# Nanobody design against a DUF6968 domain-containing protein

Target, a DUF6968 domain-containing protein from Alphaproteobacteria: MGTLCVERDIYCRRAGAWAKGNISVYQPFQDLKFDEKGDTWRCDISIEWQDFSCRKNHYGSNGYQALELALRLVPSLIAATDDFHKRNLALYSGDVILDSASLREFFHARLIGDV

Starting nanobody, numbered sequentially along its chain: QVQLVESGGGLVQSGDSLRLSCTASGRIVRLDLMGWYRQAPGKRRELVADIFITGIPEYADSVKGRFTISRDNTKDTVYLQMNSLKPEDTAVYYCNAISVEEVRGYWGKGTQVTVSS

Structure prediction before any mutation:
């Protein structure tokens, strides 16, 4: 994990109680382990709440693209979790439960307006 | 709707190899990431390996050098070659796929891998 680029809260419910989790996206860097085909940029992601932890990355041809693709991967990673399917996730404590529609809406708005 | 079907699990001895496969079927969209998770009794499901549609793989530290992930994008199939198996690799192995466009993740029903000493 490199330098933090952006982060935000996400909340997970256990037995009726909400606890704060975190989504972190890190500053892109060149990862040359695939350098036989040219430079490869990498952007790391960390998603955590209570007893859940997911660490992923995305590659791109430059830092901008690696970051863009990593940000686009985040909501799909959330959608794959058991807690999402069990309706235990929200963007704010005690608020509207995330579902496929609200997940798309929120991350679409973040991608459009996050400069 | 996408369905993931795993195959290739079984009972083997320590030091043996197994090859798992997972094929996506149904209304197929672009599957940007395919991979394998495993869950032993009483433990959390953990990542084993995954691979991007571009062919770039990632591995858990515990399997690096022993396991190899690959995918055939023309068949929407991901493979896990598991060499030098240890009793600690005993688990149900689940296929996972992520579609960025659909903002959606898919899971298979799992296949049992048992490694006896």
């Amino acid at each position: 994990m490199g330098t933090l680029c952006v982060e935000r809260d996400i909340y997970c419910r256990r037995a009726g109680a909400w606890a704060k989790g975190n989504i972190s996206v890190y500053q892109p860097f060149q990862d040359l382990k695939f350098d036989e085909k040219g430079d490869t940029w990498r952007c790391d992601i960390s998603i955590e709440w209570q007893d859940f932890s997911c660490r992923k990355n995305h590659y791109g041809s430059n830092g901008y693209q690696a970051l863009e693709l990593a940000l686009r991967l985040v909501p799909s990673l959330i959608a794959a979790t058991d807690d999402f399917h069990k309706r235990n996730l929200a963007l704010y404590s005690g608020d509207v439960i995330l579902d496929s529609a609200s997940l798309r809406e929120f991350f679409h708005a973040r991608l459009i307006g996050d400069v | 709707q996408v369905q993931l079907v795993e195959s290739g699990g079984g009972l083997v001895q320590s030091g043996d190899s197994l090859r798992l496969s997972c094929t996506a079927s149904g209304r197929i969209v672009r599957l940007d990431l395919m991979g394998w998770y495993r869950q032993a009794p009483g433990k959390r499901r953990e990542l084993v390996a995954d691979i991007f549609i571009t062919g770039i793989p990632e591995y858990a530290d515990s399997v690096k050098g022993r396991f190899t992930i690959s995918r055939d994008n023309t068949k929407d199939t991901v493979y896990l070659q598991m060499n030098s198996l240890k009793p600690e690799d005993t688990a149900v192995y689940y296929c996972n796929a992520i579609s960025v466009e659909e903002v959606r993740g898919y899971w298979g029903k799992g296949t049992q891998v048992t490694v006896s000493s």

All structures and outcomes here come from prediction rather than measurement.

## 1. Glu58 to Lys and Glu101 to Asp

With Glu58 to Lys and Glu101 to Asp applied, binding is predicted to drop. In the parent, CDR2's Glu58 hydrogen-bonds to target Asn57, while CDR3's Glu101 has no lasting contact. The candidate cannot be placed reliably. Nearby positive charges on the target may repel lysine, but neither replacement is tested alone.

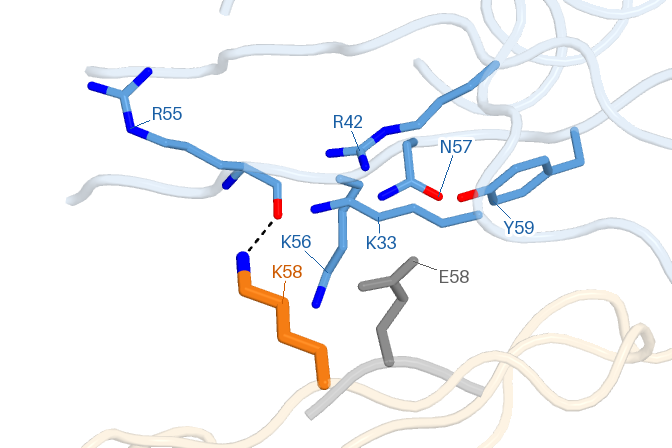
Glu58 to Lys near target Arg42, Asn57 and Tyr59, with the old side chain gray, the new one orange and target residues blue. The close-ups each come from a single predicted structure, whose polar contacts are dashed; the description keeps to bonds found in a majority of the models.

## 2. Leu33 to Gly

What Leu33 to Gly produces is weaker predicted binding. This CDR1 leucine rests against target Lys56, and without it no dependable pose emerges. Glycine probably leaves the lysine's hydrocarbon stem uncovered.

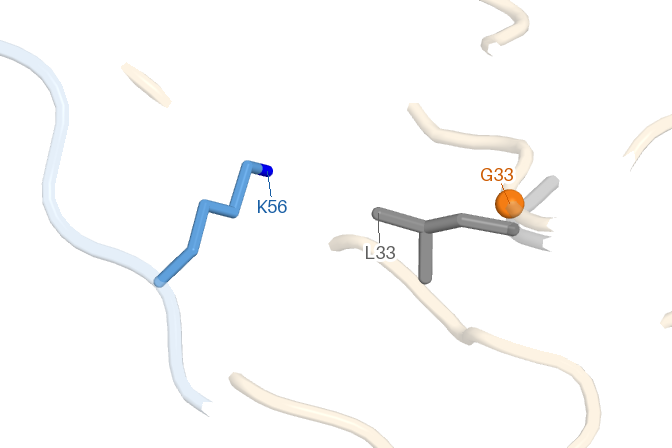
Leu33 to Gly beside target Lys56.

## 3. Arg104 to Ala

If the binder's Arg104 to Ala is introduced, the computed verdict is a large improvement. Both side chains merely graze target Ser76 and Ala79, so contacts do not explain the gain. Shedding a bulky, charged CDR3 side chain may ease the approach to this helix. This candidate becomes the parent.

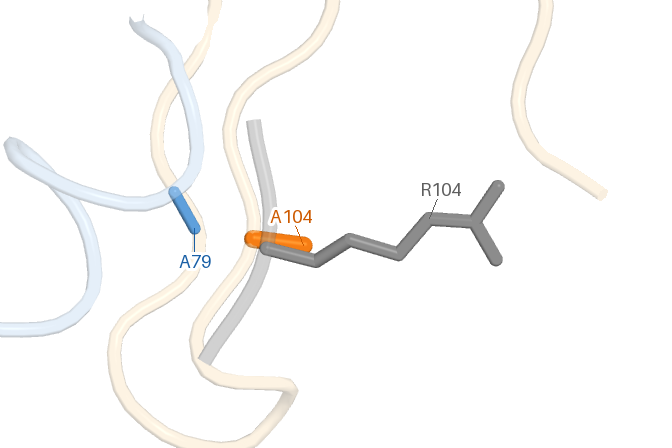
Binder Arg104 to Ala beside target Ala79.

## 4. Gly105 to Asp

Swap in Gly105 to Asp and the nanobody ends up a much weaker binder in the model. The CDR3 glycine skims target Ser76, Ala79 and Ala80, whereas the candidate has no reliable placement. There may be little room for a side chain here.

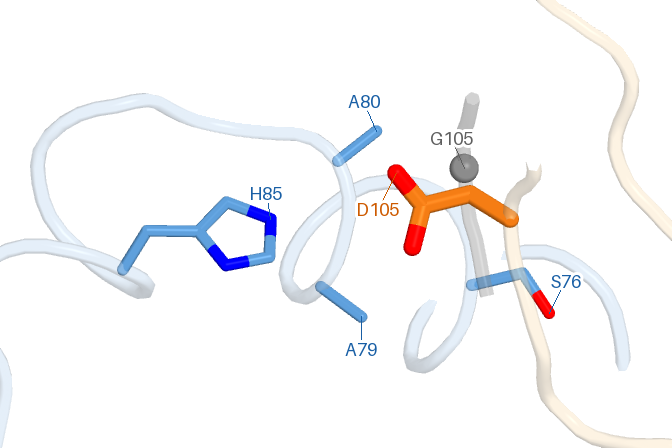
Gly105 to Asp near target Ser76, Ala79 and Ala80.

## 5. Ser99 to Tyr and Ala104 to Asp

With Ser99 to Tyr and Ala104 to Asp applied, predicted binding falls sharply. The parent's Ser99 backbone hydrogen-bonds to target Ser76, and its Ala104 brushes the same helix. The candidate's pose is uncertain. Either the large ring or the new charge could disturb CDR3.

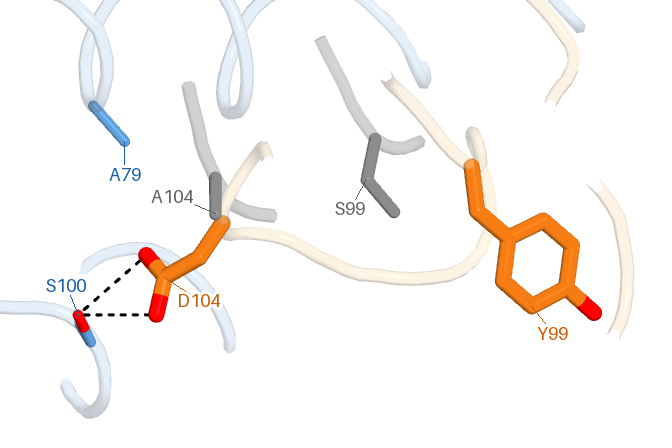
Ser99 to Tyr and Ala104 to Asp near target Ala79 and Ser100.

## 6. Glu102 to Lys

What Glu102 to Lys produces is a lower expected affinity. Both residues bond through their backbone to target Arg104, so the contacts leave the decline unexplained. Reversing the charge beside that arginine may forfeit a longer-range attraction.

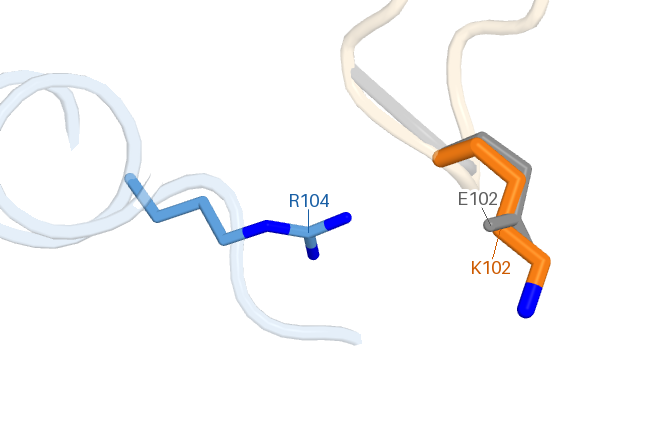
Glu102 to Lys beside target Arg104.

## 7. Ile56 to Val and Val103 to Glu

If Ile56 to Val and Val103 to Glu are introduced, the predicted result is severe impairment. In the parent, CDR2's Ile56 lies against target Phe34 and Tyr59, and CDR3's Val103 nestles among target Pro75, Leu103 and Arg104. No trustworthy pose remains. Burying a charge in that largely nonpolar site could be costly, though shortening Ile56 may also matter.

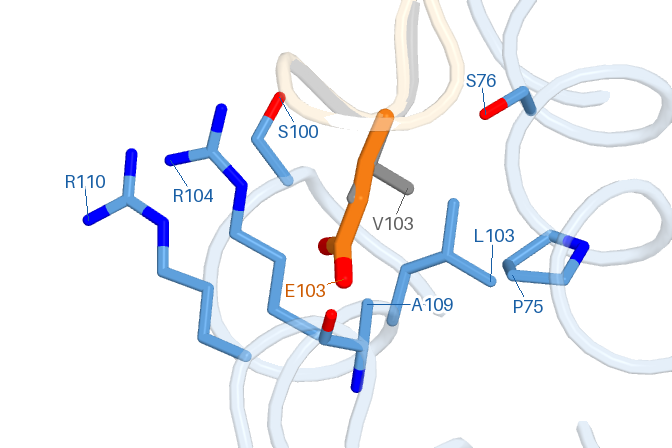
Val103 to Glu, laid onto the parent's pose, among target Pro75, Leu103 and Arg104.

## 8. Glu58 to Gln

Swap in Glu58 to Gln and the nanobody is predicted to bind more strongly. In the current parent, Glu58 only grazes target Arg42, Asn57 and Tyr59, whereas glutamine hydrogen-bonds to Asn57. A neutral amide, able both to donate and accept hydrogen bonds, seems a good match for asparagine. The replacement is kept.

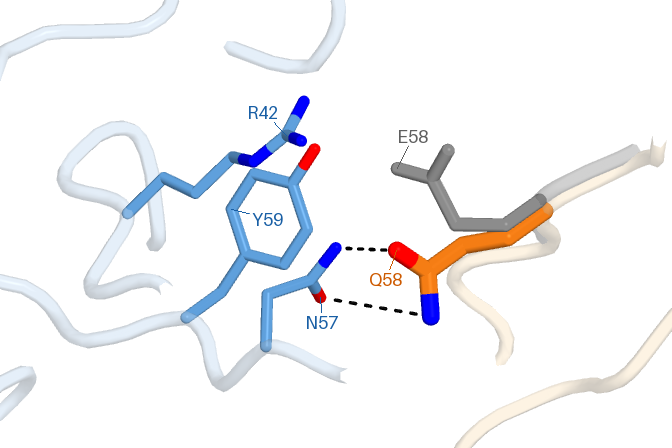
Glu58 to Gln near target Arg42, Asn57 and Tyr59.

## 9. Ile56 to Tyr and Val103 to Tyr

With Ile56 to Tyr and Val103 to Tyr applied, modelled binding is greatly reduced. The parent's branched side chains fit against target Phe34 and Tyr59, and against target Pro75, Leu103 and Arg104, respectively. The candidate finds no convincing pose, suggesting that at least one site cannot accommodate a ring.

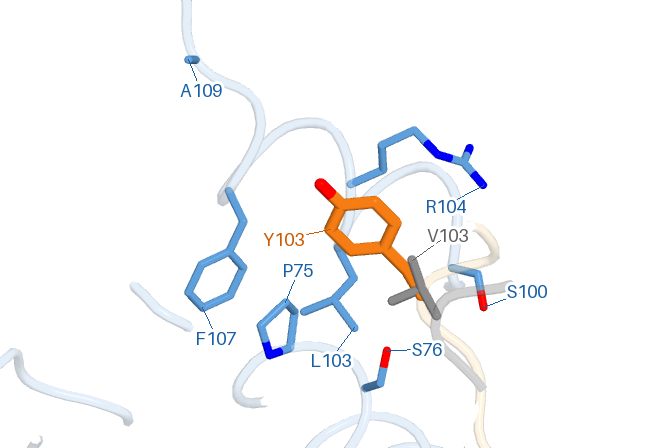
Val103 to Tyr among target Pro75, Leu103 and Arg104.

## 10. Val103 to Ile

What Val103 to Ile produces is essentially unaltered predicted binding. Isoleucine keeps valine's contacts with target Pro75, Leu103 and Arg104, although the parent's backbone hydrogen bond from Glu101 to target Arg104 disappears. The site apparently tolerates an extra carbon without rewarding it, and valine stays.

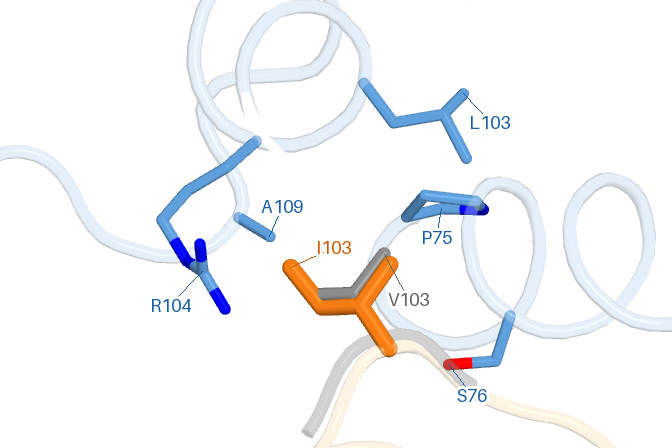
Val103 to Ile among target Pro75, Leu103 and Arg104.

## 11. Asp50 to Ala

If Asp50 to Ala is introduced, the computed verdict is major impairment. This CDR2 aspartate forms a salt bridge with target Lys56, which alanine cannot do, and the candidate cannot be positioned with confidence. The charge pair probably anchors this side of the interface.

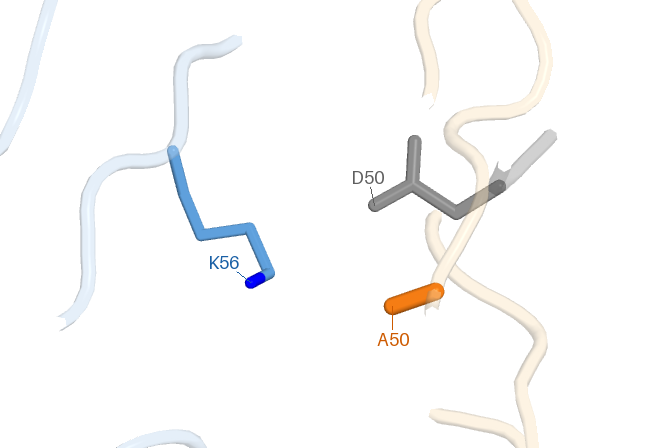
Asp50 to Ala beside target Lys56.

## 12. Ile98 to Met

Swap in Ile98 to Met and the nanobody is expected to bind more weakly. In CDR3, packing shifts from target Ser76 and Leu77 to Leu77 and Ala80. The binder's Ala104 gains a backbone hydrogen bond to target Ser76, while its Glu101 loses the one to target Arg104. Flexible methionine may seat the loop less well than branched isoleucine.

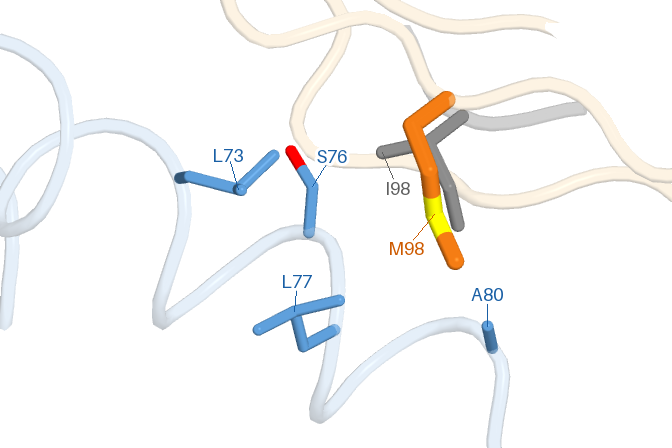
Ile98 to Met against target Ser76, Leu77 and Ala80.

## 13. Glu102 to Gln and Gly105 to Phe

With Glu102 to Gln and Gly105 to Phe applied, predicted binding declines steeply. The parent's Glu102 backbone bonds to target Arg104, and its Gly105 skims the helix bearing target Ala79 and Ala80. The candidate's placement is unreliable. Crowding at position 105 would agree with candidate 4, but the lost charge may contribute.

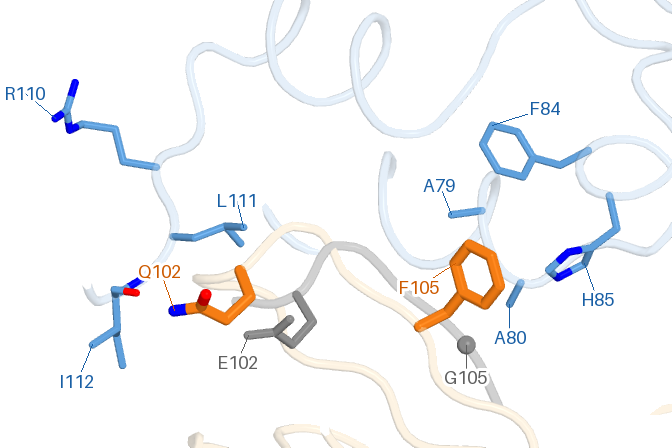
Glu102 to Gln and Gly105 to Phe near target Ala79, Ala80 and Arg110.

## 14. Val100 to Ile and Ala104 to Lys

What Val100 to Ile and Ala104 to Lys produce is far weaker modelled binding. The parent's Val100, in CDR3, leans on target Arg72 and Leu73, and its Ala104 lightly touches target Ser76 and Ala79. No credible pose results. Lysine restores the long, positive side chain removed in candidate 3, making it the likelier cause, though it is not isolated.

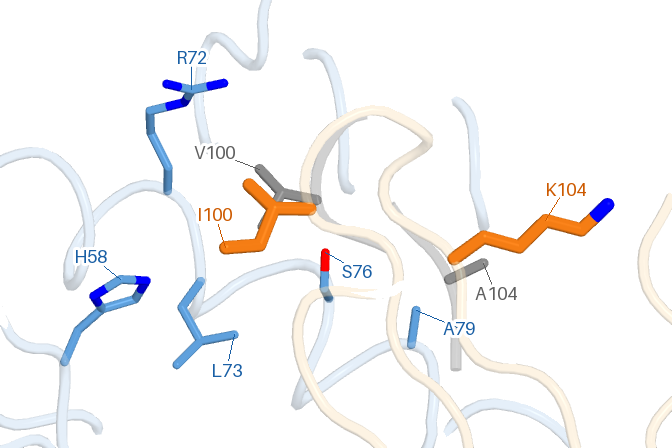
Val100 to Ile and Ala104 to Lys near target Arg72, Leu73, Ser76 and Ala79.

## 15. Glu102 to Trp

If Glu102 to Trp is introduced, the prediction is impaired binding. Tryptophan keeps the backbone hydrogen bond to target Arg104, but the neighboring Glu101 loses its own. Like lysine, tryptophan removes a negative charge that may complement the arginine.

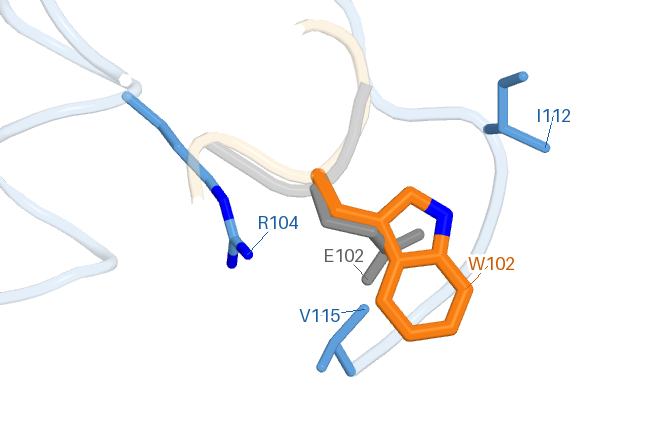
Glu102 to Trp near target Arg104, Ile112 and Val115.

## 16. Val100 to Ile and Glu101 to Asp

Swap in Val100 to Ile and Glu101 to Asp and the nanobody ends up a stronger predicted binder. Ile100 retains the packing against target Arg72 and Leu73. Asp101 trades glutamate's backbone bond to target Arg104 for a salt bridge with Arg72, while the binder's Ile56 loses touch with target Phe34.

The salt bridge and a fuller nonpolar fit could each help, and their effects cannot be separated. Both replacements appeared earlier in poorer candidates, which casts suspicion on the lysines that accompanied them. Both are carried forward.

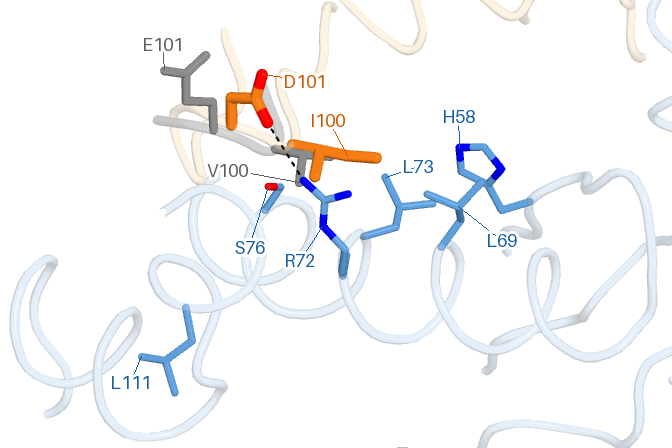
Val100 to Ile and Glu101 to Asp near target Arg72 and Leu73.

## 17. Ile56 to Asn

With Ile56 to Asn applied, computed binding is much reduced. The parent's isoleucine now sits against target Leu32 and Tyr59. Asparagine touches target Phe34 instead, and the binder's Phe52 also loses contact with Tyr59. A polar amide seems poorly suited to holding this hydrophobic cluster together.

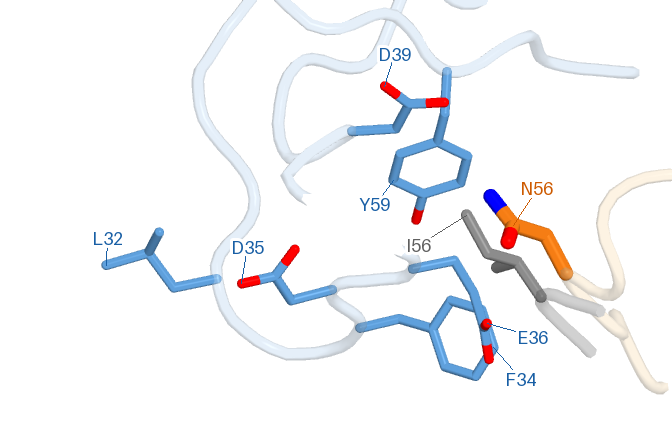
Ile56 to Asn among target Leu32, Phe34 and Tyr59.

## 18. Asp50 to Gln

What Asp50 to Gln produces is weaker predicted binding. The salt bridge with target Lys56 becomes a hydrogen bond, and the binder's Gln58 gains a hydrogen bond to target Tyr59. Together with the alanine result, this suggests that a polar group only partly substitutes for the negative charge.

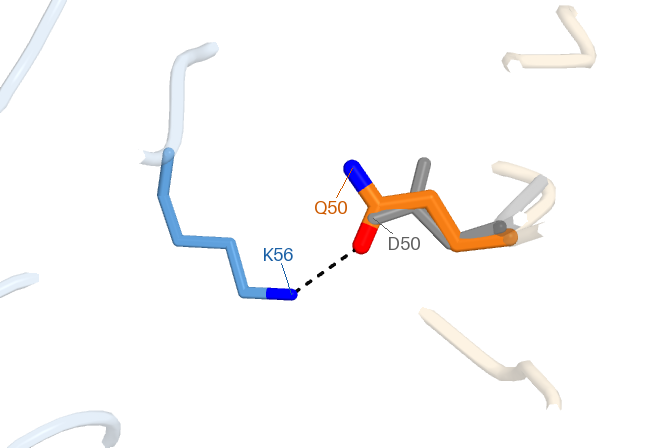
Asp50 to Gln beside target Lys56.

## The best design

Candidate 16 is best overall, carrying Glu58 to Gln, Val100 to Ile, Glu101 to Asp and Arg104 to Ala. It has a confidently modelled interface and is predicted to bind far better than the starting nanobody.

Final sequence: QVQLVESGGGLVQSGDSLRLSCTASGRIVRLDLMGWYRQAPGKRRELVADIFITGIPQYADSVKGRFTISRDNTKDTVYLQMNSLKPEDTAVYYCNAISIDEVAGYWGKGTQVTVSS

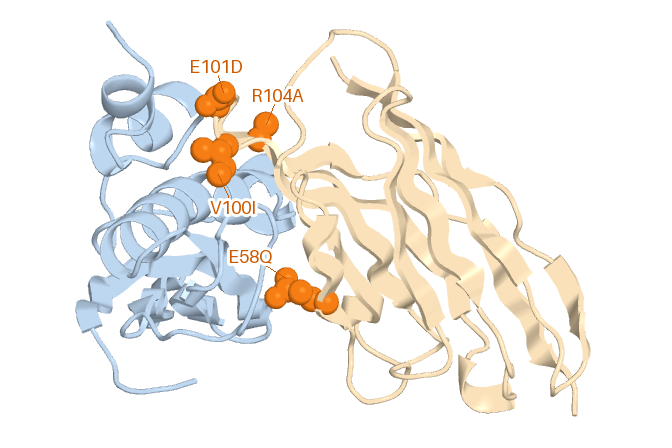
The final complex, with the target pale blue, the binder pale orange and side chains that differ from the start as orange spheres.

## What this target wants

Along the target's strand, the predictions favor surrounding its Lys56 with an acid at binder position 50, leucine at 33 and a hydrogen bond from framework Tyr37. They also favor the binder's hydrophobic Phe52 and Ile56 against target Tyr59, and neutral Gln58 facing target Asn57.

Against the target's helices, they favor branched nonpolar side chains at binder positions 98, 100 and 103, with Asp101 pairing with target Arg72 and Glu102 beside target Arg104. Small residues suit binder positions 104 and 105. The binder's Ser99 backbone and its framework Arg44 and Trp107 supply further hydrogen bonds, though none is tested alone.

The predictions disfavor removing the acid at binder position 50 or 102, stripping the side chain from 33, or placing a polar amide at 56, methionine at 98, arginine at 104 or aspartate at 105. Lysine at 58 and charged or aromatic residues at 103 also look unpromising, but that evidence comes only from paired replacements.